Side-chain swaps in a nanobody designed against an Asp23/Gls24 family protein

Target, an Asp23/Gls24 family protein from Streptomycetaceae (possibly a single domain): MIPDRVVARIAARVASTALHRITGPQHPLTDLAAPGAHATAHNGTAQLALSVDLPYPTDITATCRQLQREVTEQVAHLTGLDIGEVMVTVRRLVVAGQPGRVR

Starting nanobody: EVQLVESGGGLVQPGGSLTLSCAASGFTFSSSNMAWYRQAPGKKRELVAYISDTLIIFYMDSVKGRFTISRDNAKNSVYLQMNSLRAEDTAVYYCAKGSDGSYRLTESEVAYWGQGTLVTVSS

The predicted pose of the binder on its target:
Amino acid sequence: MIPDRVVARIAARVASTALHRITGPQHPLTDLAAPGAHATAHNGTAQLALSVDLPYPTDITATCRQLQREVTEQVAHLTGLDIGEVMVTVRRLVVAGQPGRVR
Amino acid sequence: EVQLVESGGGLVQPGGSLTLSCAASGFTFSSSNMAWYRQAPGKKRELVAYISDTLIIFYMDSVKGRFTISRDNAKNSVYLQMNSLRAEDTAVYYCAKGSDGSYRLTESEVAYWGQGTLVTVSS
């Protein structure tokens, strides 16, 4: 049985890698703070909650939906758990060299 | 007919808590993006919190860490848990449904509004 904190740590690493891949081509100079993650595993299924920064400008909905898909797939592969829902809270929008705001 | 009915507003002391509820009907709730807005006297209506059908969530800066938006698709409801309330949180709070299809979070993209519920934070 994998502890919730270990699932969360895996989810945060996966989210970080995915965000870099999704947003890096359009925002090569934007440095994002690491994602936060929480996980609750029950009966072989995990619910995930991520908190992320996104670069500005970006299509928030499209970026977050892609992140949800990649995190679901990769965390399921790495943990063997079914992944239920992946909640994504956007903390802020970041401009290269300046902190961003969520609108 | 689309209906959004807010409840849970009232008078509360600073530091207190309230839970707002919005019961929705007349549309497919589980595929709809929802938000809470508020309007204080003499001010523009402003977005407080947003939750998409796929659980993409964000908050205005002044409520982060104090307010939590959530939804229950089985009950066709969206909620706003408000903790550590301050005088500046005094406002009429509105439940909002976004337009179908592609959705941005601006007030102009709100398709339907509730009637509002008053929250007063006063010592």
């Amino acid at each position: 049985m994998i502890p919730d904190r270990v699932v969360a740590r895996i989810a945060a690493r996966v989210a970080s890698t995915a965000l870099h891949r999704i947003t890096g081509p359009q925002h090569p100079l934007t440095d994002l703070a690491a994602p936060g993650a929480h996980a609750t595993a029950h009966n072989g299924t995990a619910q995930l909650a991520l908190s992320v920064d996104l670069p500005y400008p970006t299509d928030i909905t499209a970026t977050c939906r892609q992140l949800q898909r990649e995190v679901t797939e990769q965390v399921a592969h790495l943990t063997g758990l079914d992944i239920g829902e992946v909640m994504v809270t956007v903390r802020r929008l970041v401009v290269a060299g300046q902190p961003g705001r969520v609108r | 007919e689309v209906q959004l009915v807010e409840s849970g507003g009232g008078l509360v002391q600073p530091g207190g808590s309230l839970t707002l509820s919005c019961a929705a009907s007349g549309f497919t709730f589980s595929s709809s993006n929802m938000a809470w807005y508020r309007q204080a006297p003499g001010k523009k209506r402003e977005l407080v919190a947003y939750i998409s059908d796929t659980l993409i969530i964000f908050y205005m800066d002044s409520v982060k860490g104090r307010f939590t938006i959530s939804r229950d698709n089985a009950k066709n409801s969206v909620y706003l848990q408000m903790n550590s309330l301050r005088a500046e949180d005094t406002a009429v709070y509105y439940c909002a449904k976004g337009s179908d299809g592609s959705y941005r979070l601006t007030e102009s993209e709100v398709a339907y509004w509730g009637q509002g519920t008053l929250v007063t934070v006063s010592s």

The site comprised a target helix bearing Ile60, Thr61, Cys64, Arg65 and Gln68, a strand from Val86 to Val90, and adjoining loops. Both chains are numbered sequentially, without an antibody scheme. All structures and binding outcomes here were predicted by computer, and none was measured.

In the starting nanobody, Leu55 and Ile57 of the CDR2 loop paired with the target strand through backbone hydrogen bonds. Binder Ile56 lay against the helix, where binder Asp53 formed a salt bridge with target Arg65 and binder Thr54 hydrogen-bonded to target Gln68.

The first design changed tyrosine 103 to phenylalanine in the binder's CDR3 loop, a swap that was expected to help. The tyrosine had only grazed target Thr61, whereas phenylalanine rested on target Ile60 and made backbone hydrogen bonds to Asp59 and Ile60. Binder Tyr50 and Ile56 also gained contacts with the helix. Losing the hydroxyl probably suited the ring to this nonpolar spot, and the swap was kept.

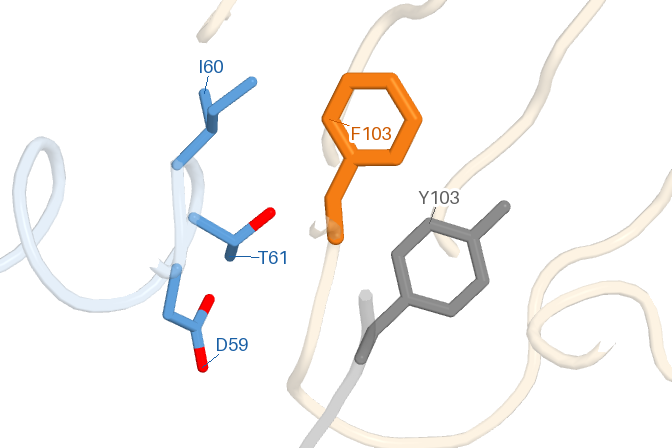
Tyrosine 103 to phenylalanine near target Asp59, Ile60 and Thr61, with the old binder laid onto the new pose, the old side chain gray, the new one orange and target residues blue. Each close-up shows one of several predicted models, with close polar atoms joined by dashes; the discussion ignores those that don't recur across predictions.

Changing isoleucine 57 to leucine, phenylalanine 58 to isoleucine and phenylalanine 103 to arginine was expected to make little difference. Leu57 preserved the strand contacts, while its neighbor Ile58 stayed on target Val90 and exchanged Leu93 for Ile60. Binder Arg103 traded the ring's packing and the backbone bonds for a salt bridge with target Asp59. Gains and losses may have canceled, and the design was set aside.

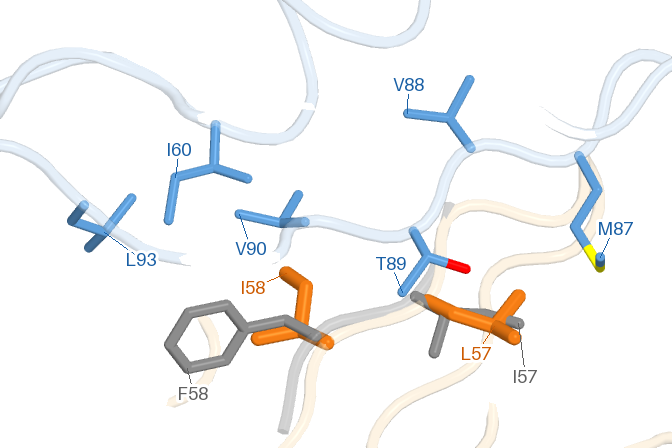
Isoleucine 57 to leucine and phenylalanine 58 to isoleucine, with target Ile60, Met87 to Val90, and Leu93.

Swapping leucine 105 to phenylalanine in CDR3 was expected to hurt relative to the best design so far. Leucine had touched target Ile60 and Leu93, but the ring reached only Ile60, and binder Tyr50 and Ile56 lost their recently gained helix contacts. The added bulk may have shifted the binder.

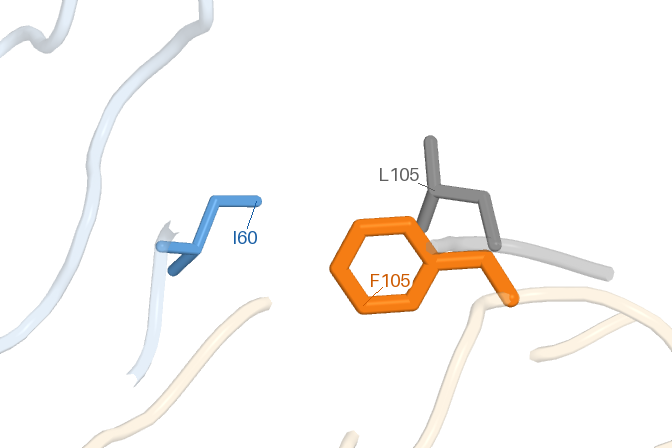
Leucine 105 to phenylalanine beside target Ile60, with the old binder laid onto the new pose.

The next design, isoleucine 56 to methionine in CDR2, was expected to hurt. Isoleucine had lain along target Thr61, Cys64, Arg65 and Gln68. Methionine kept only Cys64 of these and extended to target Ile60 and Val90, while binder Phe103 lost its backbone bond with target Ile60. In this setting, the new packing apparently did not repay the losses.

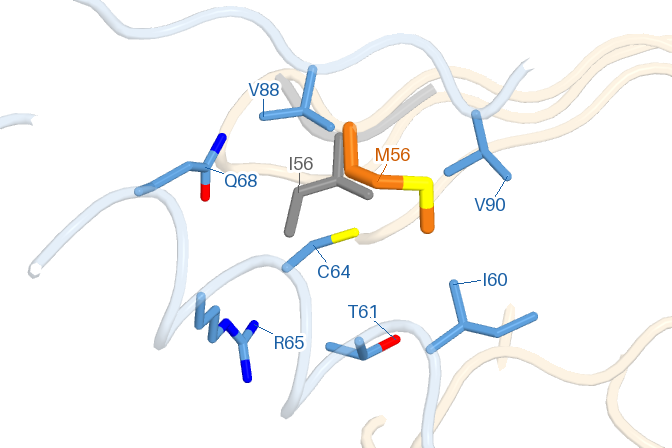
Isoleucine 56 to methionine among target Ile60, Thr61, Cys64, Arg65, Gln68 and Val90.

Together, isoleucine 57 to leucine, glycine 98 to alanine and leucine 105 to glycine were expected to help. Leu57 held the strand as isoleucine had, and position 98 in CDR3 had no stable target contact before or after. Gly105 gave up the packing on target Ile60 and Leu93, merely brushing Ile60. These contacts did not explain the gain, and no single swap could be credited. All three joined Phe103 in the best design so far.

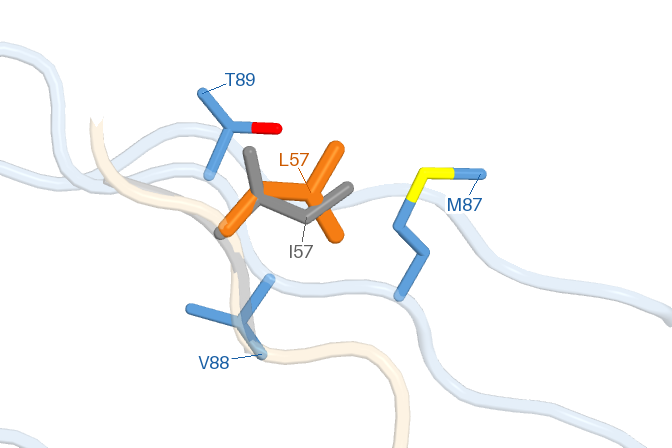
Isoleucine 57 to leucine against target Met87, Val88 and Thr89.

From there, leucine 57 to tryptophan was expected to hurt. Tryptophan retained the packing on target Met87 and Thr89 and the backbone bonds with Val88 and Val90. Elsewhere, binder Thr54 exchanged its side-chain bond to target Gln68 for one to Arg65, and binder Ile56 and Phe58 lost some helix packing. Accommodating the large ring probably disturbed its neighbors.

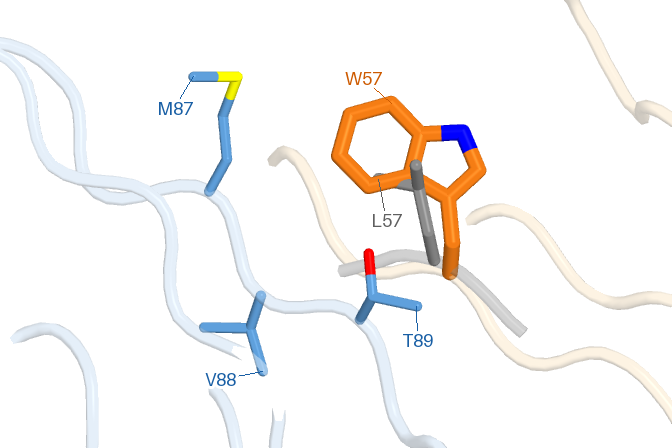
Leucine 57 to tryptophan against target Met87, Val88 and Thr89.

A swap of phenylalanine 103 to tryptophan was also expected to hurt. The larger residue kept its hold on target Ile60 and added a backbone bond to Asp59, which the best design so far no longer made. However, binder Phe58 lost contact with target Ile60, suggesting crowding there.

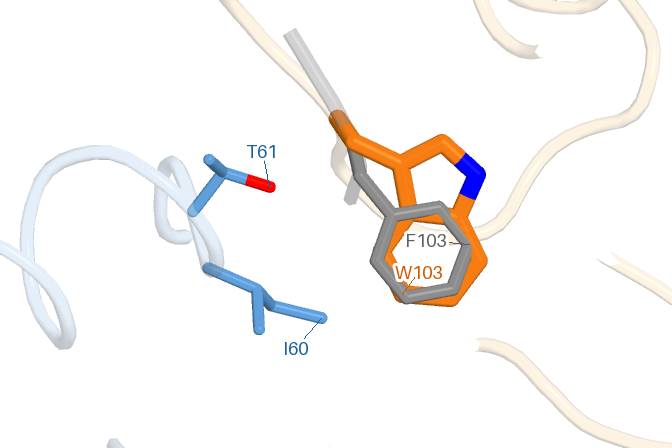
Phenylalanine 103 to tryptophan beside target Ile60 and Thr61.

Changing leucine 55 to alanine in CDR2 was expected to hurt. Alanine still touched target Glu85 and Met87 and paired with Val88, although a methyl group presumably buried less surface than leucine. Binder Phe103 also lost its packing on target Ile60 while gaining a backbone bond to Asp59.

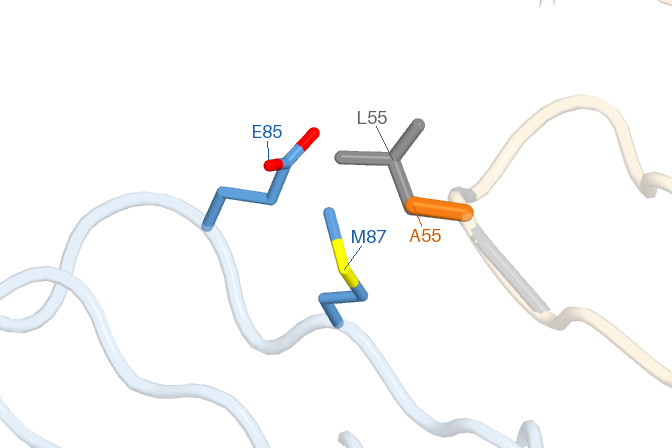
Leucine 55 to alanine beside target Glu85 and Met87.

A design combining phenylalanine 103 to arginine, arginine 104 to glycine and glycine 105 to tryptophan was expected to hurt. Binder position 103 had engaged target Ile60, and position 104 had rested on target Thr58 and Asp59, but neither now made a lasting contact. Trp105 settled on target Ile60 as binder Phe58 came away from it and from target Leu93. The tryptophan seemingly could not offset these losses.

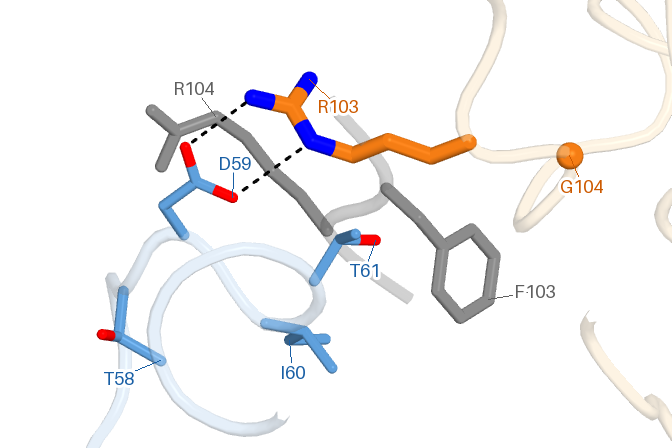
Phenylalanine 103 to arginine and arginine 104 to glycine, with target Thr58 to Thr61.

Leucine 55 to isoleucine, leucine 57 to methionine and arginine 104 to leucine were jointly expected to hurt greatly. The backbone pairing survived, but Ile55 lost target Glu85, and Met57 lost target Met87 and Thr89. Binder Leu104 left target Thr58 and Asp59 and only skimmed Ile60. The blame could not be divided, but backbone pairing alone appeared insufficient.

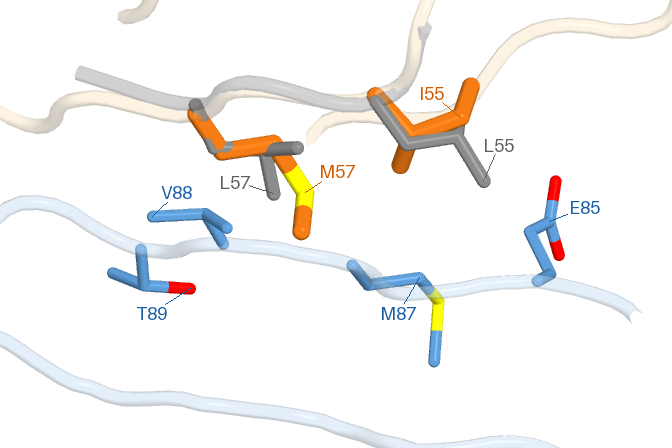
Leucine 55 to isoleucine and leucine 57 to methionine, with target Glu85, Met87, Val88 and Thr89.

The next design changed tyrosine 59 to isoleucine, serine 102 to arginine and phenylalanine 103 to leucine, and was expected to hurt severely. The original residues had, respectively, leaned on target Thr89, hydrogen-bonded to target Asp59 and engaged target Ile60. The variant could not be placed reliably on the target, so its contacts offered no explanation.

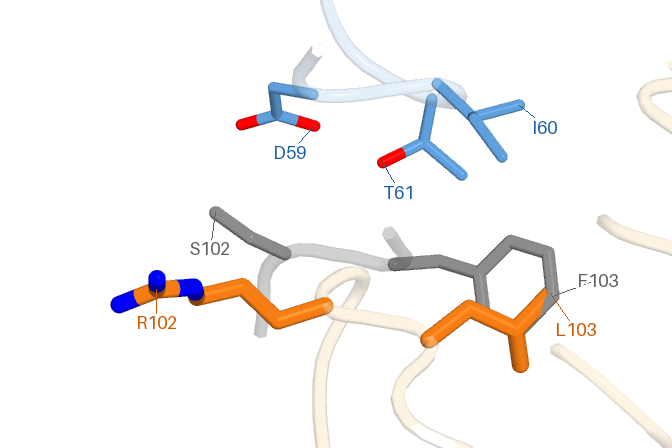
Phenylalanine 103 to leucine and serine 102 to arginine near target Asp59, Ile60 and Thr61, with the variant laid onto the earlier design's pose.

Swapping threonine 54 to leucine in CDR2 was expected to hurt badly. Leucine kept the backbone bond to target Gln68 and touched Arg65, but it had no hydroxyl for the side-chain bond to Gln68. That polar contact was probably worth more than the added packing.

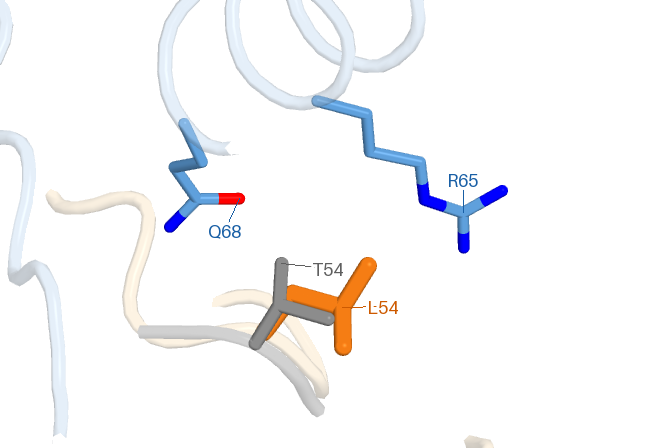
Threonine 54 to leucine beside target Arg65 and Gln68.

At the same position, threonine 54 to phenylalanine was expected to hurt greatly too. Again only the backbone bond to target Gln68 remained, and binder Phe58 and Phe103 lost their packing on target Ile60. Both replacements thus pointed to a preference for threonine's hydroxyl, its small size, or both.

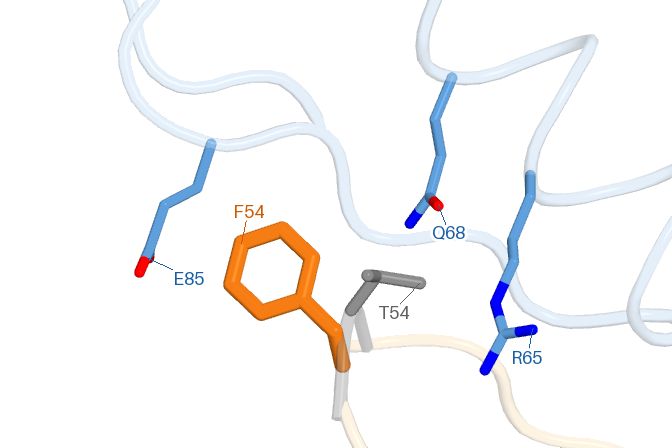
Threonine 54 to phenylalanine near target Arg65, Gln68 and Glu85.

Isoleucine 56 to methionine, now in a binder carrying Leu57, Ala98 and Gly105, was expected to help. Methionine again left target Gln68 and reached Ile60 and Val90, but this time it held Thr61 as well as Cys64. Binder Phe103 kept its backbone bond with target Ile60 and gained contact with Thr61, although binder Arg104 lost target Thr58. The intervening swaps may have let the flexible side chain bridge helix and strand without unseating Phe103. This became the best design so far.

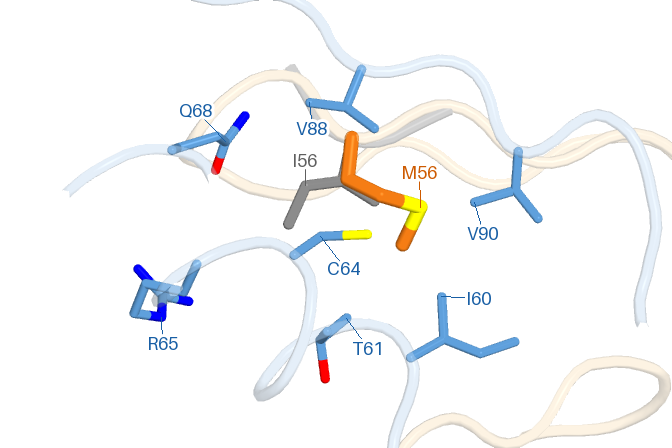
Isoleucine 56 to methionine with target Ile60, Thr61, Cys64, Gln68, Val88 and Val90.

Changing serine 52 to leucine in CDR2 was expected to hurt severely. Serine had made only glancing contact with target Thr61, and the variant had no dependable placement on the target. There may have been too little room for leucine, though no contacts were available to confirm this.

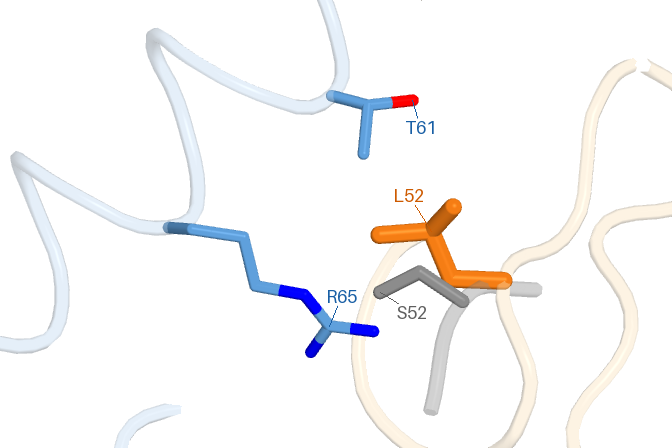
Serine 52 to leucine near target Thr61 and Arg65.

In combination, leucine 55 to tyrosine, serine 102 to histidine and glycine 105 to valine were expected to hurt greatly. Tyr55 kept the leucine's contacts, His102 hydrogen-bonded to target Asp59 where serine had simply rested against it, and Val105 packed against target Leu93. Yet binder Tyr50 and Met56 lost target Thr61, and binder Phe58 lost target Ile60. Looser packing on the helix may have outweighed the local gains.

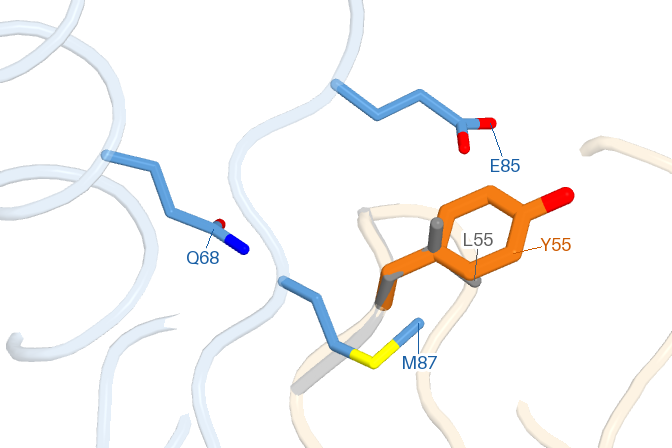
Leucine 55 to tyrosine near target Gln68, Glu85 and Met87.

Returning phenylalanine 103 to tyrosine was expected to hurt. Tyrosine kept the backbone bond and packing with target Ile60 but lost Thr61, and binder Phe58 slipped off target Ile60. As in the first design, the ring seemed better suited to this spot without a hydroxyl.

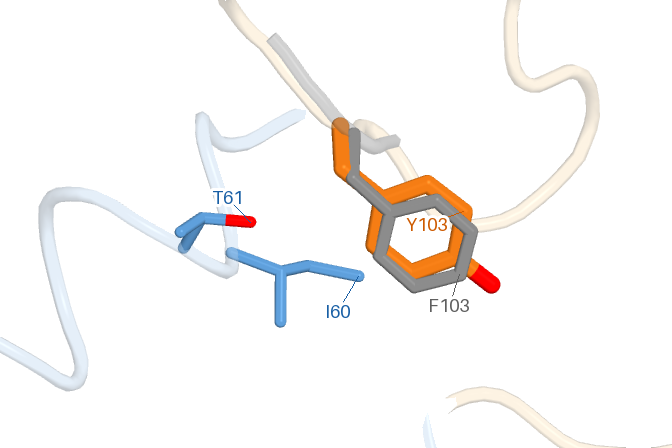
Phenylalanine 103 to tyrosine beside target Ile60 and Thr61.

The best design overall carried isoleucine 56 to methionine, isoleucine 57 to leucine, glycine 98 to alanine, tyrosine 103 to phenylalanine and leucine 105 to glycine. It was predicted to bind far better than the starting nanobody, and its interface was modelled with confidence.

Final nanobody: EVQLVESGGGLVQPGGSLTLSCAASGFTFSSSNMAWYRQAPGKKRELVAYISDTLMLFYMDSVKGRFTISRDNAKNSVYLQMNSLRAEDTAVYYCAKASDGSFRGTESEVAYWGQGTLVTVSS

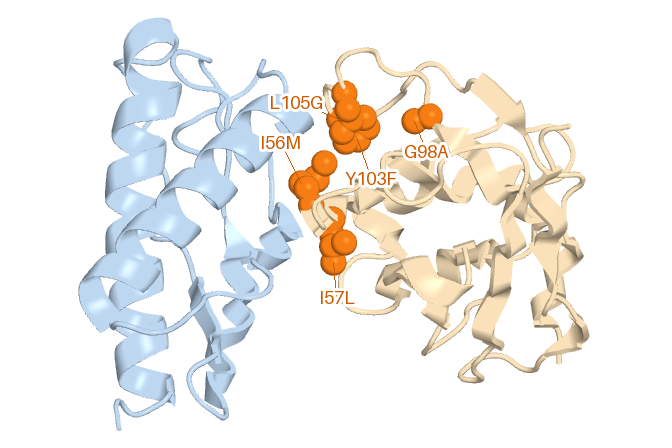
The final complex, with the target pale blue, the binder pale orange and side chains that differ from the start as orange spheres.

The predictions favored a binder that paired its CDR2 backbone with target Val88 and Val90 and covered target Met87 with medium-sized nonpolar side chains, here Leu55 and Leu57. They also favored a hydrophobic cluster of binder Met56, Phe58 and Phe103 around target Ile60, with methionine helping only after the swaps at 57, 98 and 105. Binder position 54 was best served by the small, polar threonine, bonded to target Gln68. The salt bridge from binder Asp53 to target Arg65 and the hydrogen bond from framework Lys64 to the backbone of target Arg91 remained in the final design but were never tested.

The binder swaps to avoid, on these predictions, were leucine at 52, large nonpolar residues at 54, alanine at 55, tryptophan at 57, tyrosine or tryptophan at 103, and phenylalanine at 105. An added contact was generally not favored when it came at the cost of existing packing around target Ile60 and Thr61.